# Changing a minibinder against a hemerythrin-like domain-containing protein

Target, a hemerythrin-like domain-containing protein from Alphaproteobacteria: MPCIILLLQTQHSRLFEAAQTLTHAAGAGSETWPGDLYAFRHLLIRHDRMERDVFQRLDVSTDDGLSRVFDDVLASQPGLDASAVAAAARRMSRIIEVHADAQETDLFPDLIESYRDSLRHQLGDHYARIPADQIELGEPAGA

Starting binder: SEEERLASARVLLERLRRRAARIGEDPADRRAIRAAIEFVIRNRAARGQDELAEEFRELLERYR

Predicted starting complex, target first:
């Protein structure tokens, strides 16, 4: 199983890809864009929950989280039509890159030096099982 | 090491500055860059690295 650092890095990549998927789908007016929006928002919430819990265990201060940022970006739009969602998702792609760069360049090397490899892998094993074992019932796939 | 951390912090500072210049005046992008700088400031301060934290504060002021 990957260590917790690699798990968080992988989540950052998945979030970026999901934001790009939503940007393209909403930008093209694809019928999938409402489902892509829902999926992207759920990925943000899951990332924020894991990151907050991990950071608390590692005595790292947390920020507001990416799901709140996305809600703020959406609220700044004139509406929630496809065009507004595409613009918001495009902004989130850039926001995710900046968020990931700060953590991966500044914080994660600190955590690697501060915590033993065995602990980081124990955390990675723990949190990898939680996302897989805790598939949210009734999570919409566009139903 | 402290020297490696300082060098890494300077690389991050330069990347954030370049992203800000490339993104222009989009308020959401500017907010994200400011939030990233503030995040690093808090992390460095929480670890007692006040000199590193101050370097990022200087960037925050110049970036506005």
């Amino acid at each position: 199983m990957p260590c917790i650092i690699l798990l968080l890095q992988t989540q950052h990549s998945r979030l970026f890809e999901a934001a790009q998927t939503l940007t393209h789908a909403a930008g093209a007016g694809s019928e999938t864009w409402p489902g892509d929006l829902y999926a992207f928002r759920h990925l943000l919430i899951r990332h924020d929950r894991m990151e907050r819990d991990v950071f608390q265990r590692l005595d790292v201060s947390t920020d507001d989280g990416l799901s709140r940022v996305f809600d703020d970006v959406l609220a700044s739009q004139p509406g929630l039509d496809a065009s507004a969602v595409a613009a918001a998702a495009r902004r989130m792609s850039r926001i995710i890159e900046v968020h990931a760069d700060a953590q991966e360049t500044d914080l994660f090397p600190d955590l690697i030096e501060s915590y033993r490899d065995s602990l980081r892998h124990q955390l990675g094993d723990h949190y990898a099982r939680i996302p897989a074992d805790q598939i949210e019932l009734g999570e919409p796939a566009g139903a | 090491s402290e020297e490696e951390r300082l060098a890494s912090a300077r690389v991050l500072l330069e990347r954030l500055r370049r992203r800000a210049a490339r993104i222009g005046e989009d308020p959401a992008d500017r907010r994200a860059i400011r939030a990233a700088i503030e995040f690093v400031i808090r992390n460095r301060a929480a670890r007692g690295q006040d000199e590193l934290a101050e370097e990022f504060r200087e960037l925050l002021e110049r970036y506005r």

All structures and outcomes here are model predictions, untested by experiment.

## Trial 1: R44→A

Problem: With the starting binder as the reference, what does R44→A in helix 2 do?

Solution: It is predicted to impair binding severely. Binder R44 forms salt bridges with target D106 and D110. Alanine has neither the charge nor the reach, which probably explains why the variant finds no reliable placement.

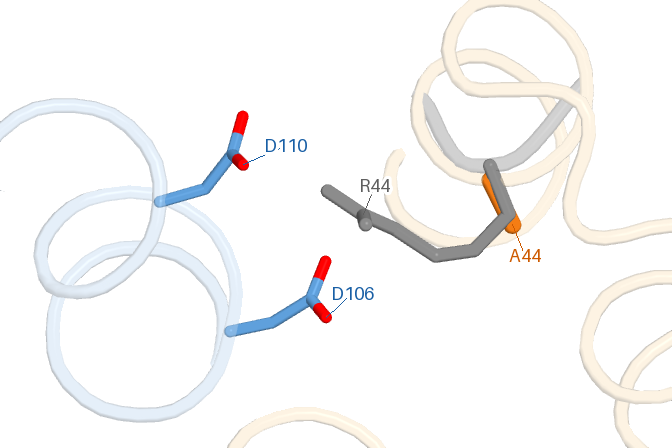
R44→A beside target D106 and D110, with the old side chain gray, the new one orange and target residues blue. In every panel, a dashed line is a polar contact in that particular model; the discussion ignores those that don't recur across predictions.

## Trial 2: R15→N, D26→K, R42→Y

Problem: How do R15→N, D26→K and R42→Y fare together?

Solution: The variant scores below the reference, and its pose is uncertain. Binder R15 normally pairs with target D101 and hydrogen-bonds to T105, while R42 only grazes the target. Binder D26, in a loop, pairs with target R91 and R94, which could repel lysine. No single change can be blamed.

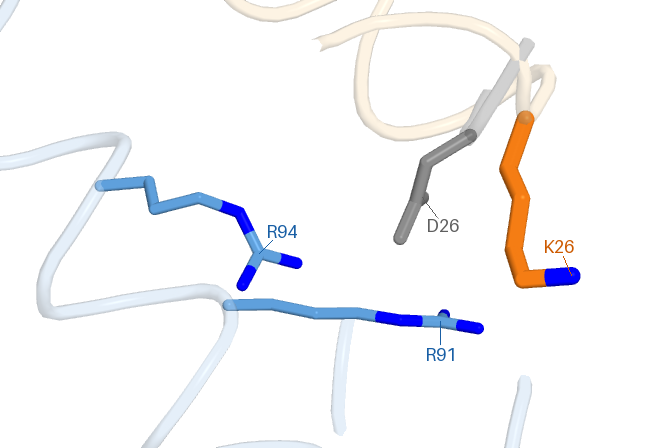
D26→K near target R91 and R94, with the variant laid onto the reference pose.

## Trial 3: R5→K, L16→E, R47→K

Problem: What follows from combining R5→K, L16→E and R47→K?

Solution: Affinity is expected to fall sharply. Binder R5 and R47 both pair with target D110, and L16 brushes target V98. Lysine keeps the charge but lacks arginine's broad hydrogen-bonding tip, and glutamate suits a hydrophobic neighbor poorly. Either could matter, but no dependable complex emerges.

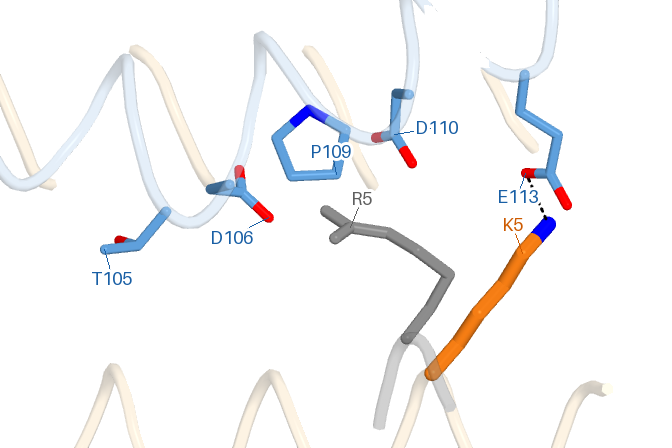
R5→K with target D106, D110 and E113.

## Trial 4: D26→W, A32→Y, V40→N

Problem: How does the binder respond to D26→W, A32→Y and V40→N?

Solution: The calculation strongly disfavors them. Binder D26 gives up the charge that pairs with target R91 and R94. Tyrosine may be too large where A32 rests on target I95, and polar asparagine replaces the valine against target D106. With the docking unresolved, these remain possibilities.

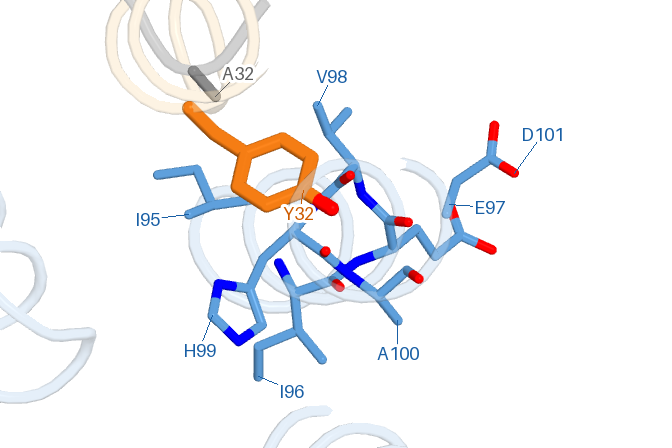
A32→Y near target I95 and V98, with the variant laid onto the reference pose.

## Trial 5: R42→Y

Problem: What does R42→Y, in helix 2, do alone?

Solution: It is predicted to bind far worse, with no convincing pose. Binder R42 only skims the target loop of S61, T62 and D63. A rigid ring may fit badly there, but such light contact does not explain why the loss exceeds that of trial 2, which includes this change.

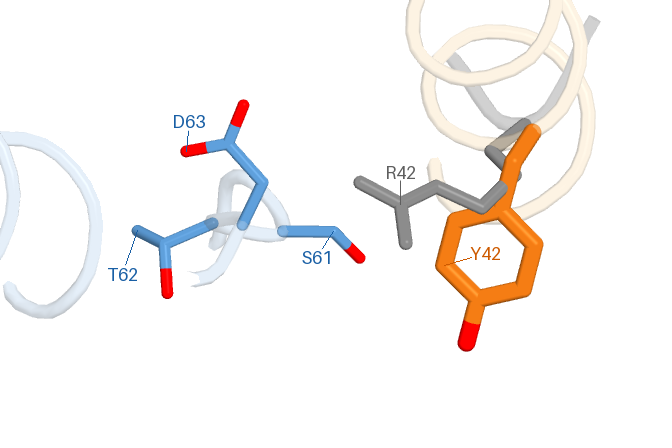
R42→Y beside target S61, T62 and D63.

## Trial 6: R5→H, R47→L

Problem: What is the effect of R5→H with R47→L?

Solution: This pair scores far below the reference and cannot be placed reliably. Both binder arginines form salt bridges with target D110, which leucine and mostly neutral histidine are unlikely to replace. Which loss matters more is unknown.

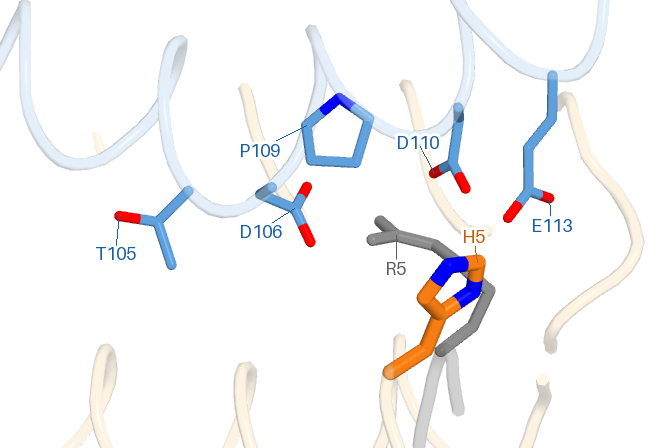
R5→H with target D106, D110 and E113.

## Trial 7: A28→I

Problem: What happens with A28→I, early in helix 2?

Solution: It is expected to enhance affinity greatly and becomes the reference. Binder A28 hardly reaches target V73, R91 and I95, whereas isoleucine packs against target D72 and V73. Binder A36 and V40 also settle onto target V98 and A102, respectively. Better packing seems to outweigh two costs: binder D29 loses its salt bridge to target R94, and binder R22 approaches that same positive residue.

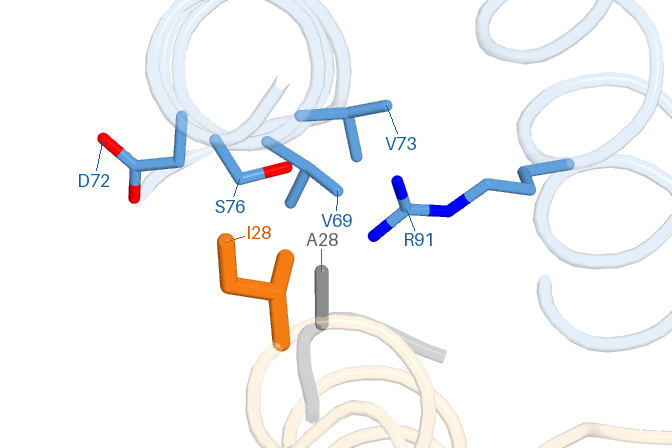
A28→I near target D72, V73 and R91, with the old binder laid onto the new pose.

## Trial 8: R15→Y, D29→L, N43→V

Problem: How do R15→Y, D29→L and N43→V compare with the reference?

Solution: They are predicted to impair binding heavily, leaving the pose in doubt. In the reference, binder R15 bonds to target D101 and T105, D29 pairs with target R91, and N43 hydrogen-bonds to target D106. Trading all these polar groups for more hydrophobic ones plausibly costs too much.

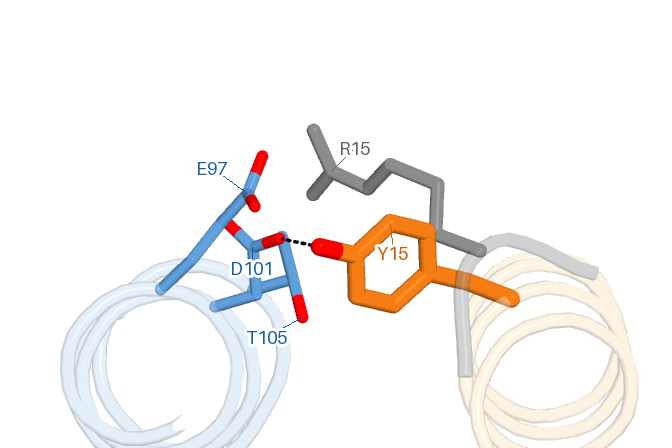
R15→Y with target E97, D101 and T105.

## Trial 9: D29→A, R42→M

Problem: What comes of D29→A and R42→M, both in helix 2?

Solution: The pair is strongly disfavored by the calculation. Binder position 29 exchanges a salt bridge with target R91 for packing on I95, while methionine, like R42, only brushes target S61. Binder A36 and F39 lose contact with target V98 and A102, respectively. The missing acid is a plausible cause, though it is not isolated.

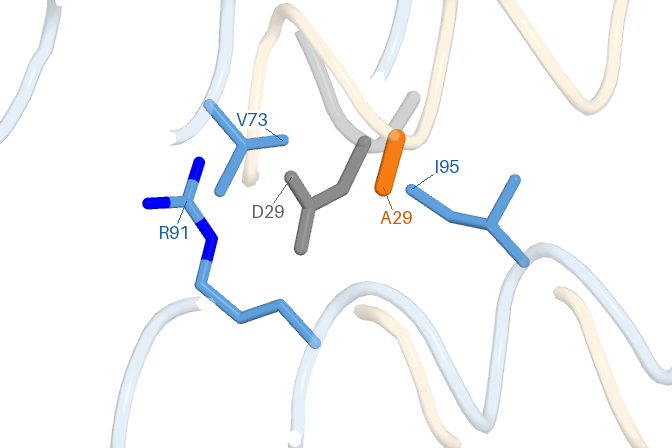
D29→A with target V73, R91 and I95.

## Trial 10: S8→R

Problem: What does S8→R do in helix 1?

Solution: Here it is predicted to bind much worse. Binder S8 lies lightly against target T105; arginine reaches target P109 but makes no salt bridge. Meanwhile, binder N43 loses its hydrogen bond to target D106, and binder A36 leaves target V98. The long side chain may disturb the fit without repaying it through charge pairing.

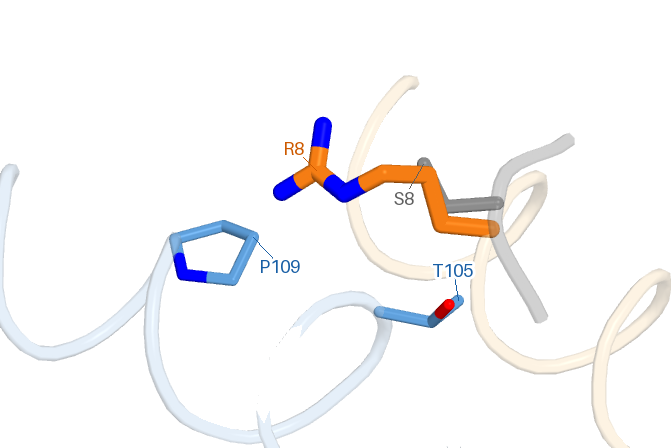
S8→R beside target T105 and P109.

## Trial 11: R19→I

Problem: How does R19→I, in helix 1, affect the design?

Solution: A large drop in affinity is expected. Binder R19 lies across target V98 and forms salt bridges with E97 and D101. Isoleucine keeps only the V98 contact, and binder F39 loses its packing on target V60. Hydrophobic contact alone appears insufficient among these acids.

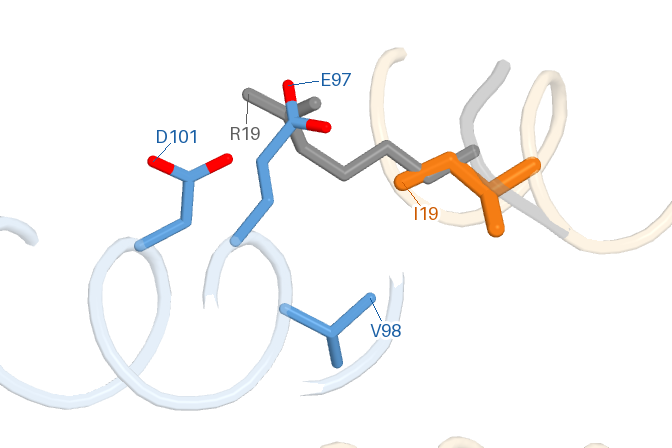
R19→I with target E97, V98 and D101.

## Trial 12: R44→H

Problem: What is the result of R44→H?

Solution: It scores well below the reference, a large loss. Histidine packs against and hydrogen-bonds to target D106, but the salt bridges to D106 and D110 vanish, as does some packing on target V98 and A102. Together with R44→A, this suggests the position needs a long, positive side chain.

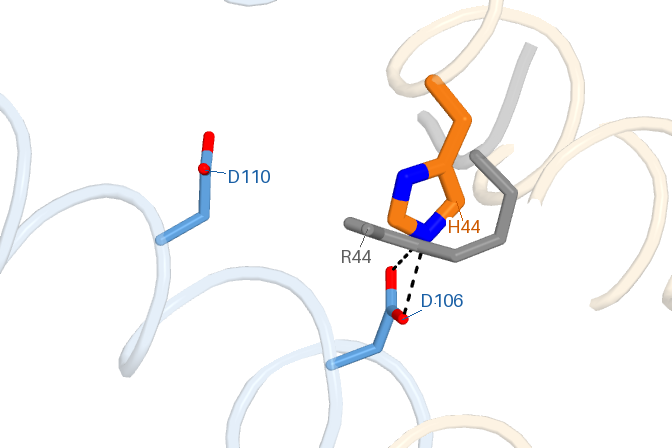
R44→H beside target D106 and D110.

## Trial 13: R19→F

Problem: How does an aromatic change, R19→F, fare?

Solution: The calculation disfavors it strongly. Like isoleucine, phenylalanine touches target V98 but cannot pair with E97 or D101. Binder A36 and V40 also lose packing contacts. Both replacements point to the charge of R19 as the missing ingredient.

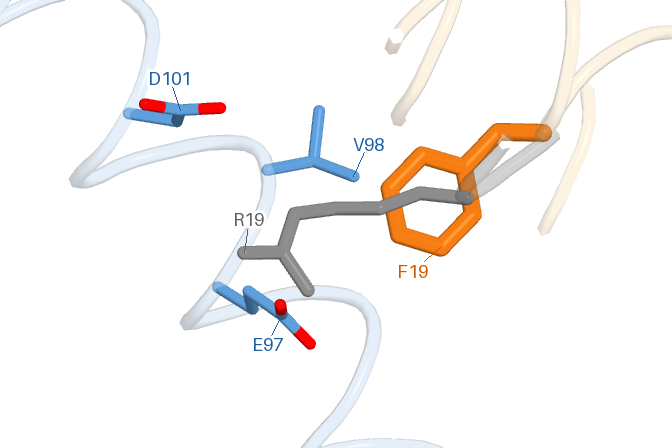
R19→F with target E97, V98 and D101.

## Trial 14: E4→A

Problem: What does E4→A do near the start of helix 1?

Solution: Predicted binding is essentially unchanged, and the reference stays. Neither side chain contacts the target steadily, which probably explains the indifference. Binder R22 moves away from target R94 without evident benefit.

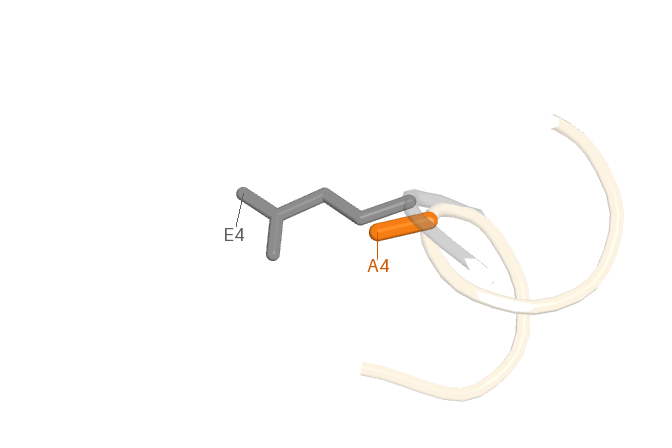
E4→A, with no target residue close enough to draw.

## Trial 15: L16→I, I28→M

Problem: What happens when L16→I accompanies I28→M?

Solution: The variant is predicted to bind far worse and has no trustworthy pose. Binder L16 is marginal to target V98, while I28 sits against target D72 and V73. Flexible methionine may fill that spot less well, or branching at position 16 may unsettle helix 1; the trial cannot distinguish them.

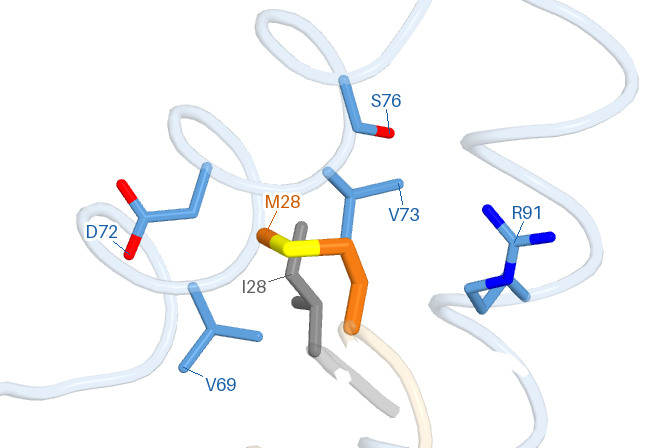
I28→M near target V69, D72 and V73.

## Trial 16: D29→E, I33→L, Q49→H

Problem: How do D29→E, I33→L and Q49→H perform together?

Solution: They are predicted to improve binding, and all carry into the new reference. Binder D29 pairs with target R91; the longer glutamate packs on R91 and I95 and pairs with R94. Binder L33 reaches target V98, where I33 has no steady contact. Loop position 49 makes no lasting contact with either side chain. The gains may offset losses such as the salt bridge from binder R19 to target D101, but the credit cannot be divided.

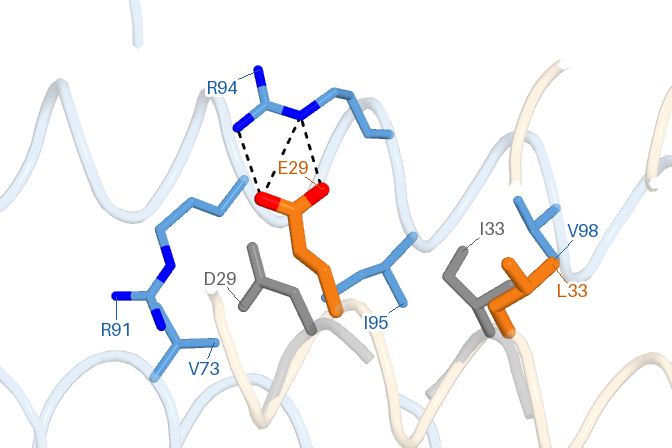
D29→E and I33→L with target R91, R94, I95 and V98.

## Trial 17: S8→R, V40→T

Problem: What does S8→R do alongside V40→T?

Solution: The combination is expected to reduce affinity. Binder R8 again rests on target P109 without a salt bridge, and T40 keeps valine's contact with target D106. Binder R19 regains its pairing with target D101, but binder R5 and N43 lose their bonds to target D110 and D106, respectively. Binder E4 also nears the like-charged target E113. Either change could be responsible.

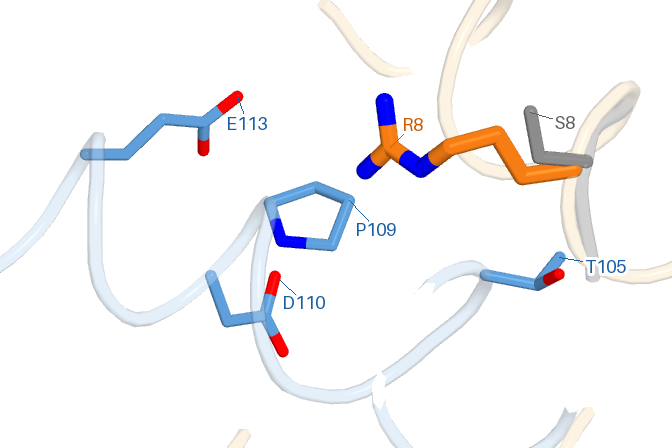
S8→R with target T105, P109, D110 and E113.

## Trial 18: A7→E, S8→R

Problem: What does S8→R do alongside A7→E?

Solution: The calculation favors this pair, and both changes are kept. Binder R8 now packs on target D106 and P109 and forms salt bridges with D106 and E113. Binder V11 and R15 gain packing on target T105, although binder R5 loses its bridges to target D110 and E113, and binder E4 approaches E113.

Like alanine, E7 makes no steady target contact. It might help orient R8, which seems useful only when it finds acidic partners. However, S8→R alone is tried only on an earlier reference, so neither change earns separate credit.

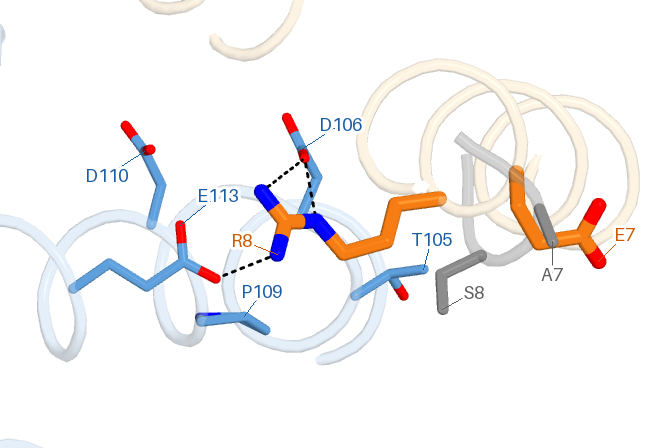
A7→E and S8→R with target D106, P109 and E113.

## The resulting design

The best design comes from trial 18 and carries A7→E, S8→R, A28→I, D29→E, I33→L and Q49→H. It is predicted to bind far better than the starting binder, with a confidently modelled interface.

Final sequence: SEEERLERARVLLERLRRRAARIGEDPIERRALRAAIEFVIRNRAARGHDELAEEFRELLERYR

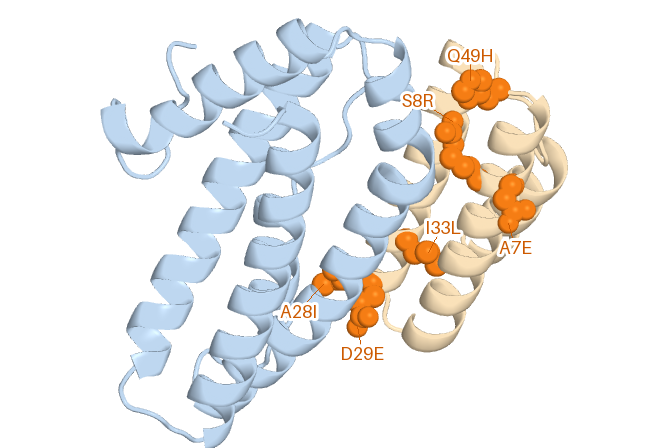
The whole final complex, with the target pale blue, the binder pale orange and side chains that differ from the start as orange spheres.

## What this target wants from a binder

The predictions favor long, positive side chains along the target's acidic stretch. The clearest cases are binder R19, facing target E97 and D101, and binder R44, facing target D106. Binder R47 pairs with target D110 and R15 hydrogen-bonds to target T105, though neither is changed alone. Arginine at binder position 8 is favored only in the company of E7, where it reaches target D106 and E113.

Opposite target R91 and R94, the preferred designs carry acids, ending with binder D26 and E29. Hydrophobic packing completes the fit: binder I28 on target D72 and V73 is the best-supported gain. Binder A32, L33 and V40 cover target I95, V98 and A102, respectively, and binder F39 lies against target F55, V60, Q103 and L107.

The calculations argue against hydrophobic replacements for R19, alanine or histidine for R44, and tyrosine for R42, which in the final model hydrogen-bonds to target S61 and the T62 backbone. Combinations that strip charged or polar partners from the interface are also disfavored, even when they add hydrophobic bulk.